The target is protein BolA from Hexapoda.

Target sequence: MATRVLRIRTLMQGPLSASHVDIINESHMHGVPPDSETHLKVVVVSPQFDGLSLLKRHQKVQELLKEELESGLHALSIIAKTEAEWAKMSGPVDPSPKCMGGFGK

Starting minibinder: EKLIFQEEYKDKNGNMLYALEVYREPNGRYRISLIDEETSEGVTLPVPPEKEIKSRKEAKRFIKRKFKKYFKEHGQEELFKKIFNQ

Co-folded model of the target and the binder:
């Protein structure tokens, strides 16, 4: 049985052509079992974001994930970057996006 | 889906800081999003299928309540006040 994290990763890597995907389970912050997949942060890098406003990037991800949003996902945080933006932030050898700031930082 | 309502929060120079959006899905459900222009991070919160929103004023109150809960759980109540009490 595929987990929600696996299903989201598949959608980002396939239809969205993501070159980088990191999915962080934040459920432990919300008073539910820590392995619940109800509160997720998705960091996604894709060439499909080139030329799109932030609003359009988020809409694109949300549309792909609407079934998850309707079936047990209580909160979805999205960081949607172009490949150029990602390269500027991390460099080729940097690890996962855990160094990304939180909302409003 | 259809965007039914959007608000933008801007700094004193007119640069967008946050965007709040409400969508209506084809199945009649609502989805609400808050997007931070500076960090590129956005948060989307689904609305329960039984929730009916009868007016724009009711929508804004419901949205504010949902994000207050979200930010409180993330330890970010001051950020909530900054965004929603401008």

All binding effects are estimated from computed structures, and neither the effects nor the structures have been checked by experiment.

Problem: The binder's first residue, Glu1, sits near the like-charged target Glu63. With p.Glu1Met, does the binder hold the target better or worse than the starting design does?

Solution: Better, by prediction. The binder shifts, and Met1 rests against target Lys66 and Leu69 while its backbone hydrogen-bonds to Glu70. Trading repulsion for nonpolar contact probably helps. This variant becomes the working design, which is replaced only when a variant improves on it.

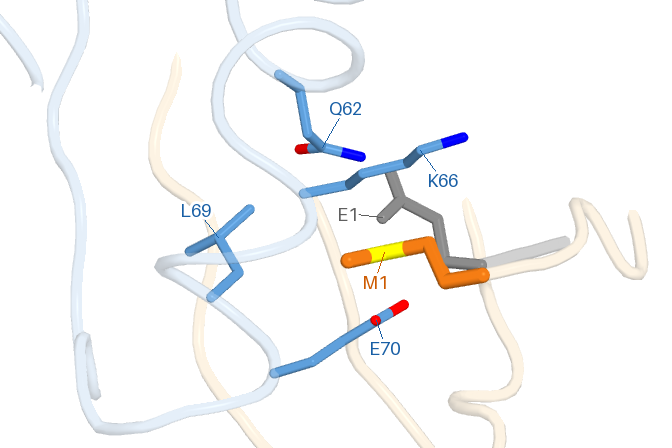
The p.Glu1Met site, with the old binder overlaid on the new pose, shows the old side chain in gray, the new in orange, and target Gln62, Lys66, Leu69 and Glu70 in blue. Throughout, dashed lines are the polar contacts of just the one model drawn; the text counts only contacts that most of the models share.

Problem: On the binder's strands, Gln6 touches target Leu55, Arg31 meets Leu69 and hydrogen-bonds to the Leu73 and His74 backbone, and Ile35 covers Leu54, Leu55 and His58. Rank p.Gln6Asn/p.Arg31Glu/p.Ile35Tyr against the working design: which binds more strongly?

Solution: The working design, by a large predicted margin. Asn6 has no lasting contact, Glu31 trades arginine's contacts for a hydrogen bond to target Gln62, and Tyr35 misses Leu54. Any of these losses could contribute.

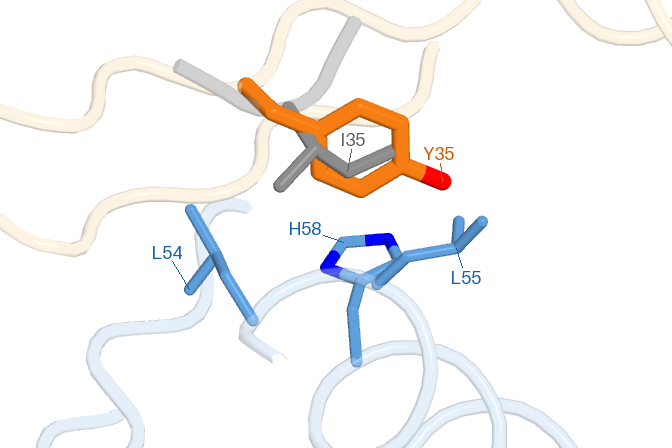
Substitution p.Ile35Tyr is shown beside target Leu54, Leu55 and His58.

Problem: Binder Met1 contacts target Lys66, Leu69 and Glu70, Ile35 covers Leu54, Leu55 and His58, and Gly42 in the fourth strand pairs backbones with Ile78. What does p.Met1Tyr/p.Ile35Trp/p.Gly42Leu do to binding?

Solution: It severely impairs predicted binding. The binder cannot be placed reliably, so its new contacts are unknown. Crowding by the larger side chains is one possibility.

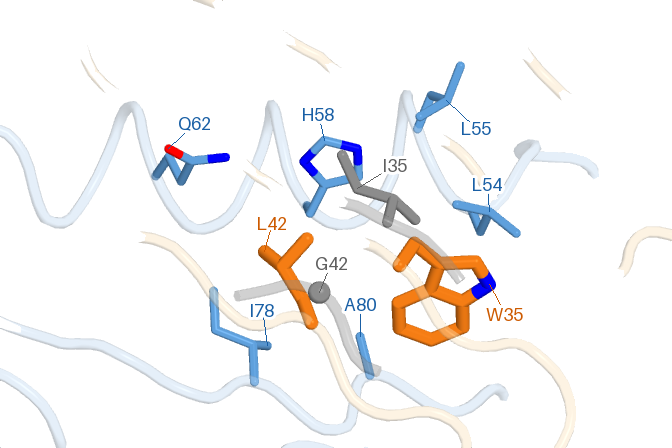
Substitutions p.Gly42Leu/p.Ile35Trp appear with target Leu54, Leu55, His58 and Ile78.

Problem: Binder loop residue Glu38 has no persistent target contact. If the working design acquires p.Glu38Leu, which way does binding move?

Solution: Probably nowhere; the prediction stays flat. Leu38 also fails to engage the target, which likely explains the indifference.

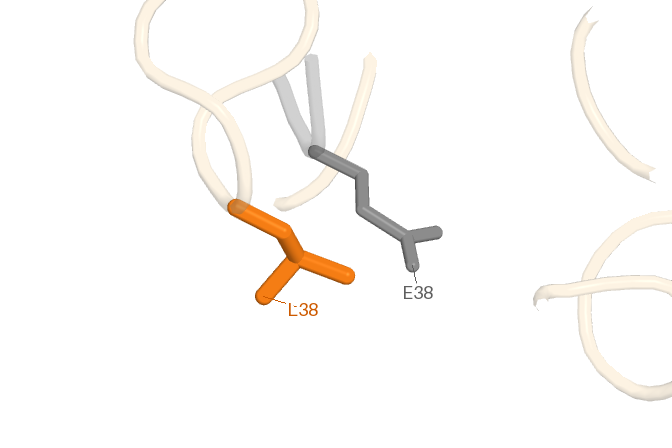
Substitution p.Glu38Leu has no target residue near enough to draw.

Problem: Glu8, in the binder's first strand, lies against target Leu55. Does the variant p.Glu8Ile bind the target better or worse than the working design?

Solution: Neither; modeled binding looks about equal. Ile8 meets the same leucine, and its greater hydrophobicity apparently adds little.

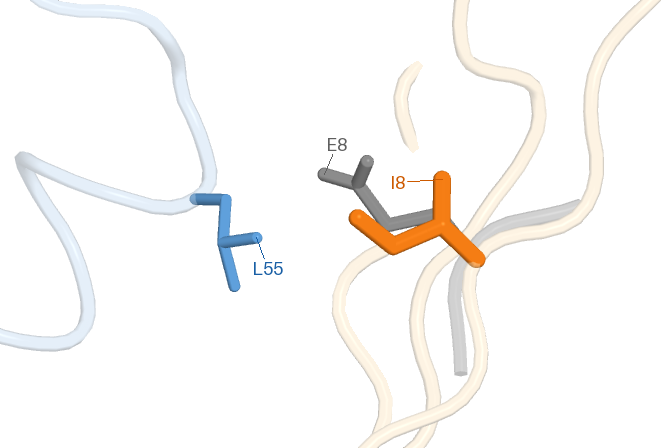
Substitution p.Glu8Ile is drawn with target Leu55.

Problem: On the binder's strands, Glu25 grazes target Leu69, Ser40 hydrogen-bonds to Lys81, and Thr44 bonds to Gln62 and pairs backbones with Leu76. Which binds more strongly, p.Glu25Met/p.Ser40Gly/p.Thr44Asp or the working design?

Solution: The variant is predicted to be stronger and becomes the working design. Met25 settles against target Lys66, Leu69 and Glu70, Gly40 gives up the Lys81 bond, and Asp44 keeps threonine's hydrogen bonds. Binder Met1 leaves target Leu69 for Gln62 and Glu63. Methionine packing along the target helix is a plausible cause, but no substitution is isolated.

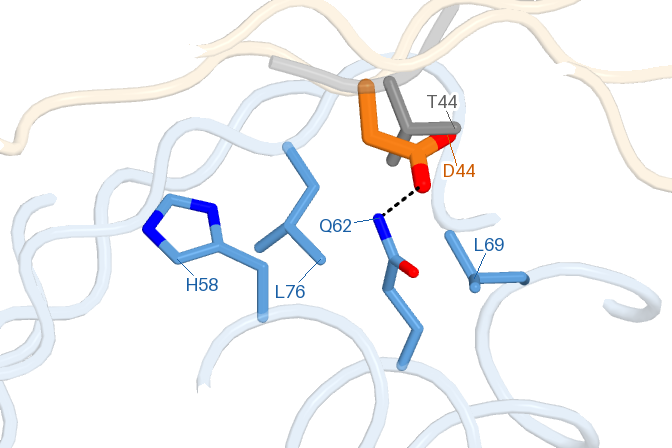
Substitution p.Thr44Asp appears among target His58, Gln62, Leu69 and Leu76.

Problem: Binder Met25 lies against target Lys66, Leu69 and Glu70, loop residue Asn27 bonds through its backbone to Glu70, and Asp44 bonds to Gln62 and Leu76. How does p.Met25Arg/p.Asn27Arg/p.Asp44Phe affect binding?

Solution: It greatly weakens computed binding, leaving no trustworthy arrangement to inspect. Phenylalanine's side chain cannot replace the hydrogen bond to target Gln62, though either arginine might also be responsible.

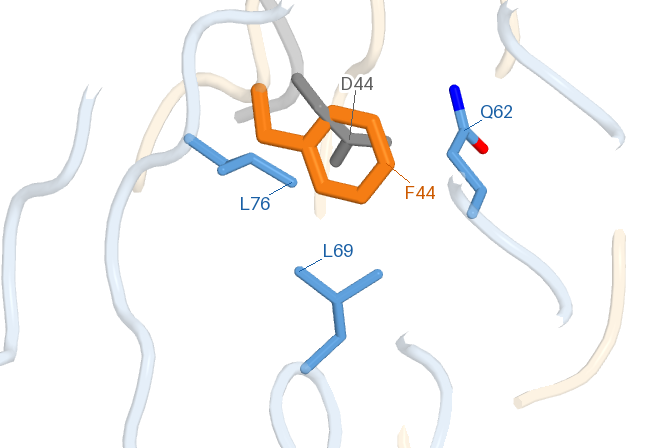
Substitution p.Asp44Phe is shown with target Gln62, Leu69 and Leu76.

Problem: In the binder's loops, Met1 touches target Gln62, Glu63 and Lys66, and Asn27 meets Glu70. Binder His74 touches target Met29 and hydrogen-bonds to Glu26 and His30. Where would p.Met1Asp/p.Asn27Ser/p.His74Arg move binding?

Solution: Downward, according to the prediction. The pose shifts and Asp1 disengages, while Ser27 still bonds to target Glu70. Arg74 forms a salt bridge with target Glu26 but loses Met29 and His30 and approaches the positive Lys41. Lost packing and repulsion may outweigh the bridge.

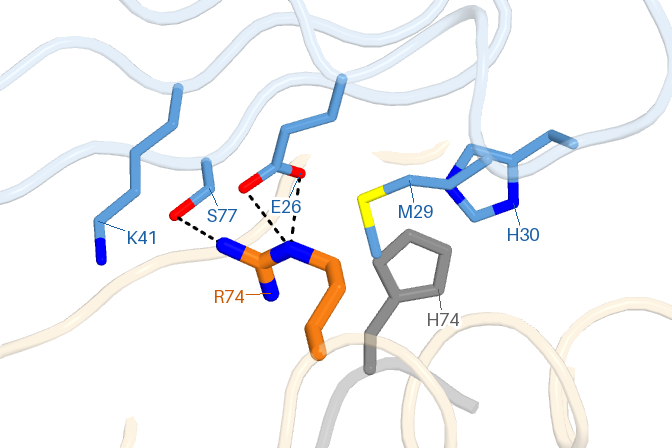
Binder substitution p.His74Arg appears with target Glu26, Met29, His30 and Lys41.

Problem: Leu45, in the binder's fourth strand, only brushes target Ala75. With p.Leu45Val, does the binder hold the target better or worse than the working design does?

Solution: Far worse, as modeled. Val45 skims target His74 and Ala75, and binder Met1 and Gln6 lose contacts elsewhere. The small local change does not explain so large a drop.

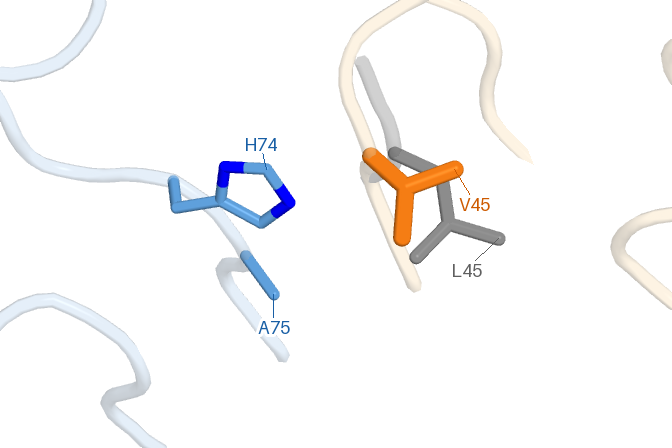
Substitution p.Leu45Val is drawn beside target His74 and Ala75.

Problem: Start again from binder Leu45 and its light contact with target Ala75. How does p.Leu45Trp rank against the working design?

Solution: The working design is expected to bind more strongly. Trp45 reaches target His30, His39, His74 and Ala75, but binder Tyr70 loses target His30 and binder Gly42 loses a backbone bond to Ser77. The large ring may gain its contacts at its neighbors' expense.

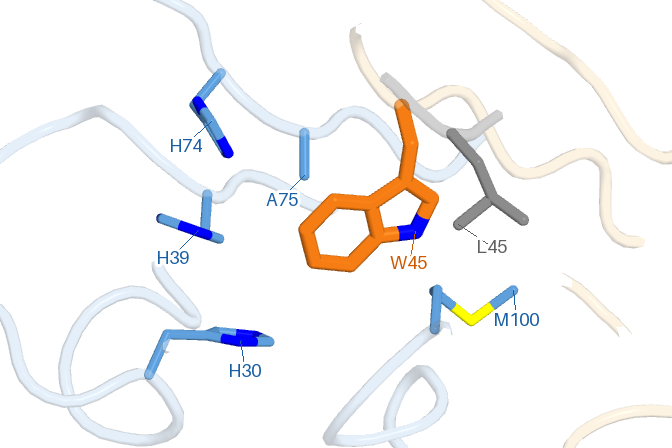
Substitution p.Leu45Trp appears with target His30, His39, His74 and Ala75, the old binder overlaid on the new pose.

Problem: Binder strand residues Ser33 and Pro46 respectively hydrogen-bond to target Gln62 and touch target His74, while helical Glu73 grazes Met29 and His30. What does p.Ser33His/p.Pro46Ala/p.Glu73Arg do to binding?

Solution: It leaves predicted binding about unchanged. His33 keeps the Gln62 bond, Ala46 pairs backbones with target His74, and Arg73 bonds to the His30 backbone. Contacts lost by binder Met1 and Gln6 may offset these additions.

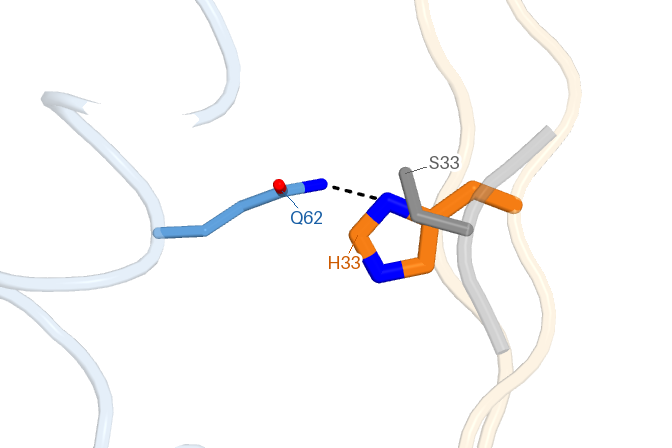
Substitution p.Ser33His is shown with target Gln62.

Problem: On the binder's strands, Glu21 touches target Leu55 and bonds to Gln59, and Tyr23 leans on Gln62. Binder Glu41 forms a salt bridge with target Lys41, bonds to Ser77 and touches Ile79. Which way would p.Glu21Asp/p.Tyr23Phe/p.Glu41Gln move binding?

Solution: Downward is the expected direction. The new residues preserve most contacts, but neutral Gln41 cannot form the salt bridge. That loss is a reasonable suspect, although it is not tested alone.

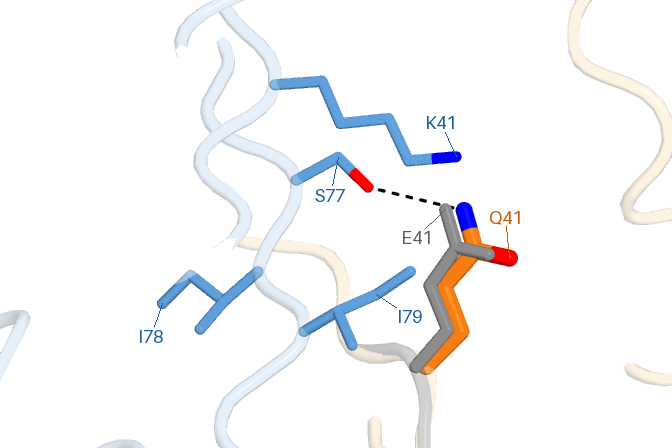
Substitution p.Glu41Gln appears with target Lys41, Ser77, Ile78 and Ile79.

Problem: Binder Pro46, in the fourth strand, rests against target His74. Does the variant p.Pro46Leu bind the target better or worse than the working design?

Solution: Worse, by computation. Leu46 has the backbone NH that proline lacks and pairs with target His74, yet binder Met1 loses target Glu63 and Lys66. The added bond apparently cannot compensate for changes elsewhere.

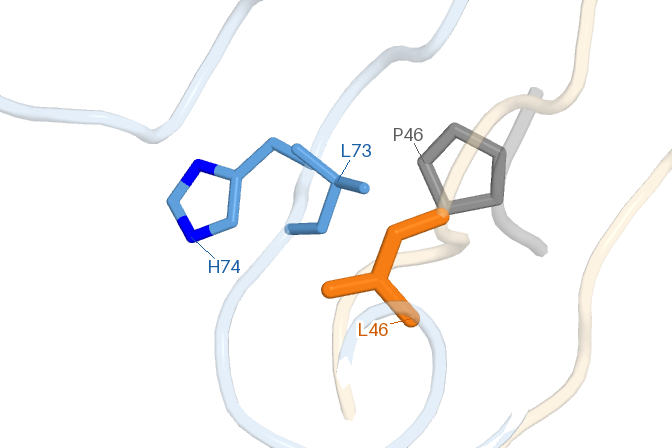
Substitution p.Pro46Leu is drawn with target Leu73 and His74.

Problem: Binder Leu45 sits just within reach of target Ala75. Which binds more strongly, p.Leu45Met or the working design?

Solution: The working design is predicted to be far stronger. Met45 only grazes target His74, while binder Ser33 loses its bond to Gln62 and Glu41 its salt bridge. Since valine and tryptophan also fare poorly, leucine's particular shape may help seat the strand.

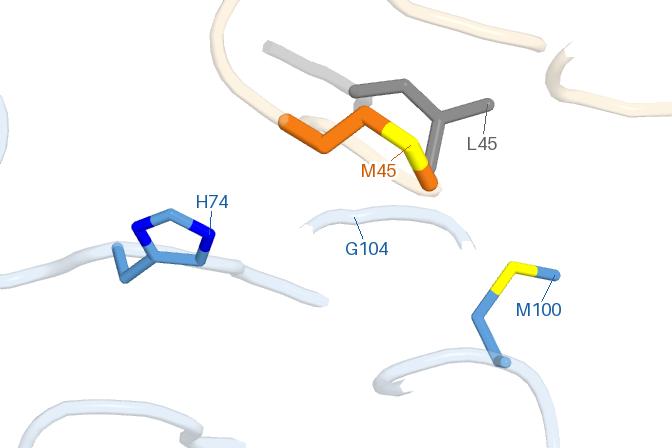
Substitution p.Leu45Met appears with target His74, Met100 and Gly104, the old binder overlaid on the new pose.

Problem: Binder loop residue Glu37 brushes target Leu54, Pro46 touches target His74, and Gln76, in another binder loop, has no stable partner. What is the effect of p.Glu37Ser/p.Pro46Asp/p.Gln76Lys?

Solution: It enhances predicted binding and is carried forward as the working design. Ser37 still brushes Leu54, Asp46 pairs backbones with target His74, and Lys76 skims Glu26 and Ser77. Binder Arg31 gains bonds to the target backbone at Leu69 and Leu73. Alanine and leucine at position 46 make the same backbone pairing without a gain, so that bond alone seems insufficient.

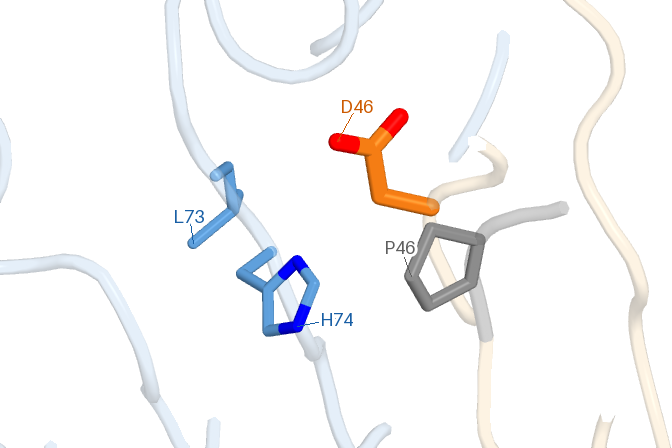
Substitution p.Pro46Asp is shown beside target Leu73 and His74.

Problem: Binder loop residues Pro26 and Ser37 respectively touch target Glu70 and graze Leu54, while Asp46 pairs with target His74. If the working design acquires p.Pro26Lys/p.Ser37Glu/p.Asp46Leu, where does binding go?

Solution: Downward, as computed. Lys26 adds a backbone bond to Glu70, Glu37 lies against Leu54, and Leu46 keeps the pairing. Binder Met25 loses target Lys66 and Leu69 as Met1 moves toward Leu69 and Glu70. Leu46 again accompanies a decline, but removing the loop's rigid proline could also matter.

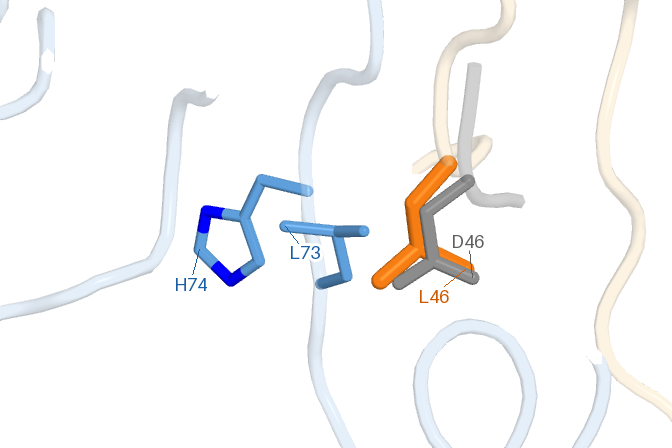
Substitution p.Asp46Leu appears with target Leu73 and His74.

Problem: Binder Glu8 now makes only glancing contact with target Leu55. In this setting, does p.Glu8Ile leave the binder holding the target better or worse than the working design?

Solution: Neither; the predictions are about equal. Ile8 remains at the margin of Leu55. Binder Met16 gains contact with that leucine while Glu21 loses it and its bond to Gln59, changes that may cancel.

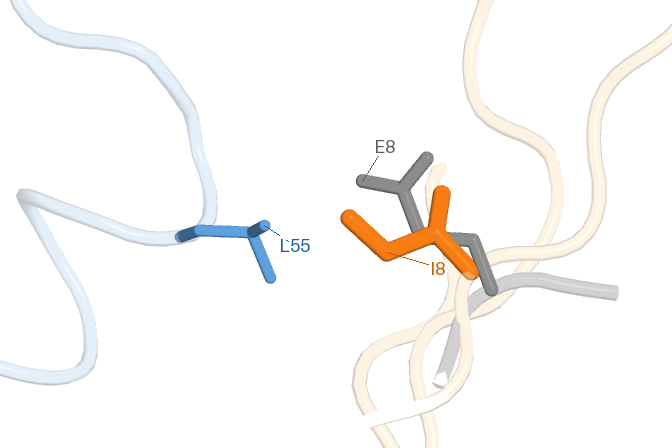
Substitution p.Glu8Ile is shown near target Leu55.

Problem: Binder Ser37 lightly touches target Leu54 from its loop. Rank p.Ser37Glu against the working design: which binds more strongly?

Solution: Neither; their modeled binding looks equivalent, so Ser37 stays. Glu37 touches Leu54 just as lightly. This suggests that the earlier gain and decline involving position 37 owe more to the accompanying substitutions.

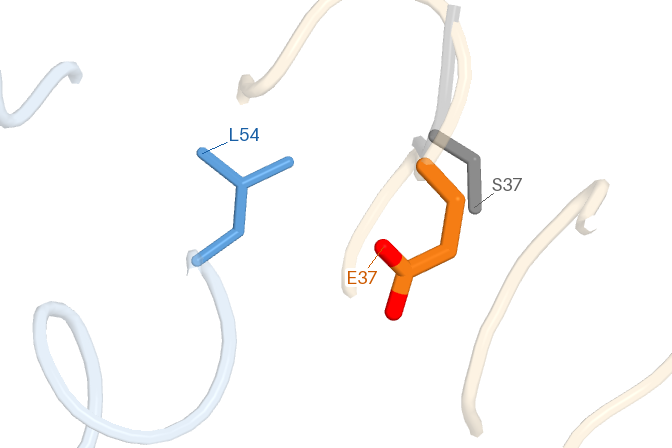
Substitution p.Ser37Glu is drawn with target Leu54.

The best design overall carries p.Glu1Met/p.Glu25Met/p.Glu37Ser/p.Ser40Gly/p.Thr44Asp/p.Pro46Asp/p.Gln76Lys. It is predicted to bind far better than the starting design, and its interface is modeled with confidence.

Final sequence: MKLIFQEEYKDKNGNMLYALEVYRMPNGRYRISLIDSETGEGVDLDVPPEKEIKSRKEAKRFIKRKFKKYFKEHGKEELFKKIFNQ

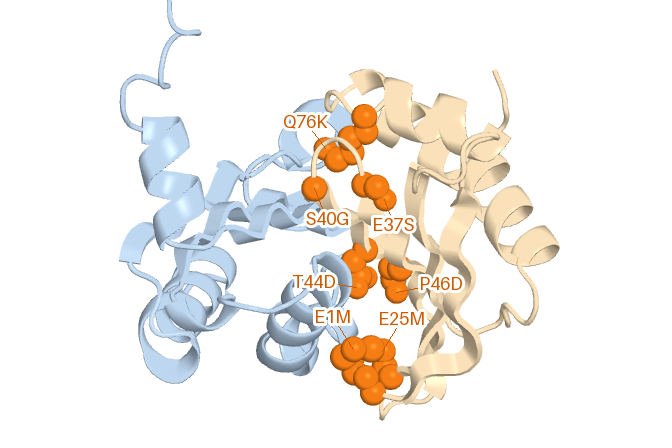
The whole final complex shows the target in pale blue and the binder in pale orange, with side chains that differ from the start as orange spheres.

The predictions favor a binder whose fourth strand pairs with the target backbone, with Gly42, Asp44 and Asp46 meeting target Ile78, Leu76 and His74. Along that strand they favor an acidic residue at 41 facing target Lys41, a small hydrogen-bonding side chain at 44 facing Gln62, and leucine at 45. Aspartate at 46 belongs to the best combination, though its own contribution is not isolated.

Against the target's helical surface, the favored binder has methionine at 1 and 25, isoleucine at 35 over Leu54, Leu55 and His58, and arginine at 31 reaching the target backbone. On another side, binder Tyr70 and His74 engage the patch around target His30. Of these choices, only Met1 is supported by a single substitution.

The predictions argue most directly against valine, methionine or tryptophan at binder position 45, leucine at 46, and glutamate at 1 near target Glu63. Combined variants also caution against bulky residues at 35, 42 and 44, and against removing the charge at 41. The substitutions tried singly at the peripheral positions 8, 37 and 38 make little predicted difference.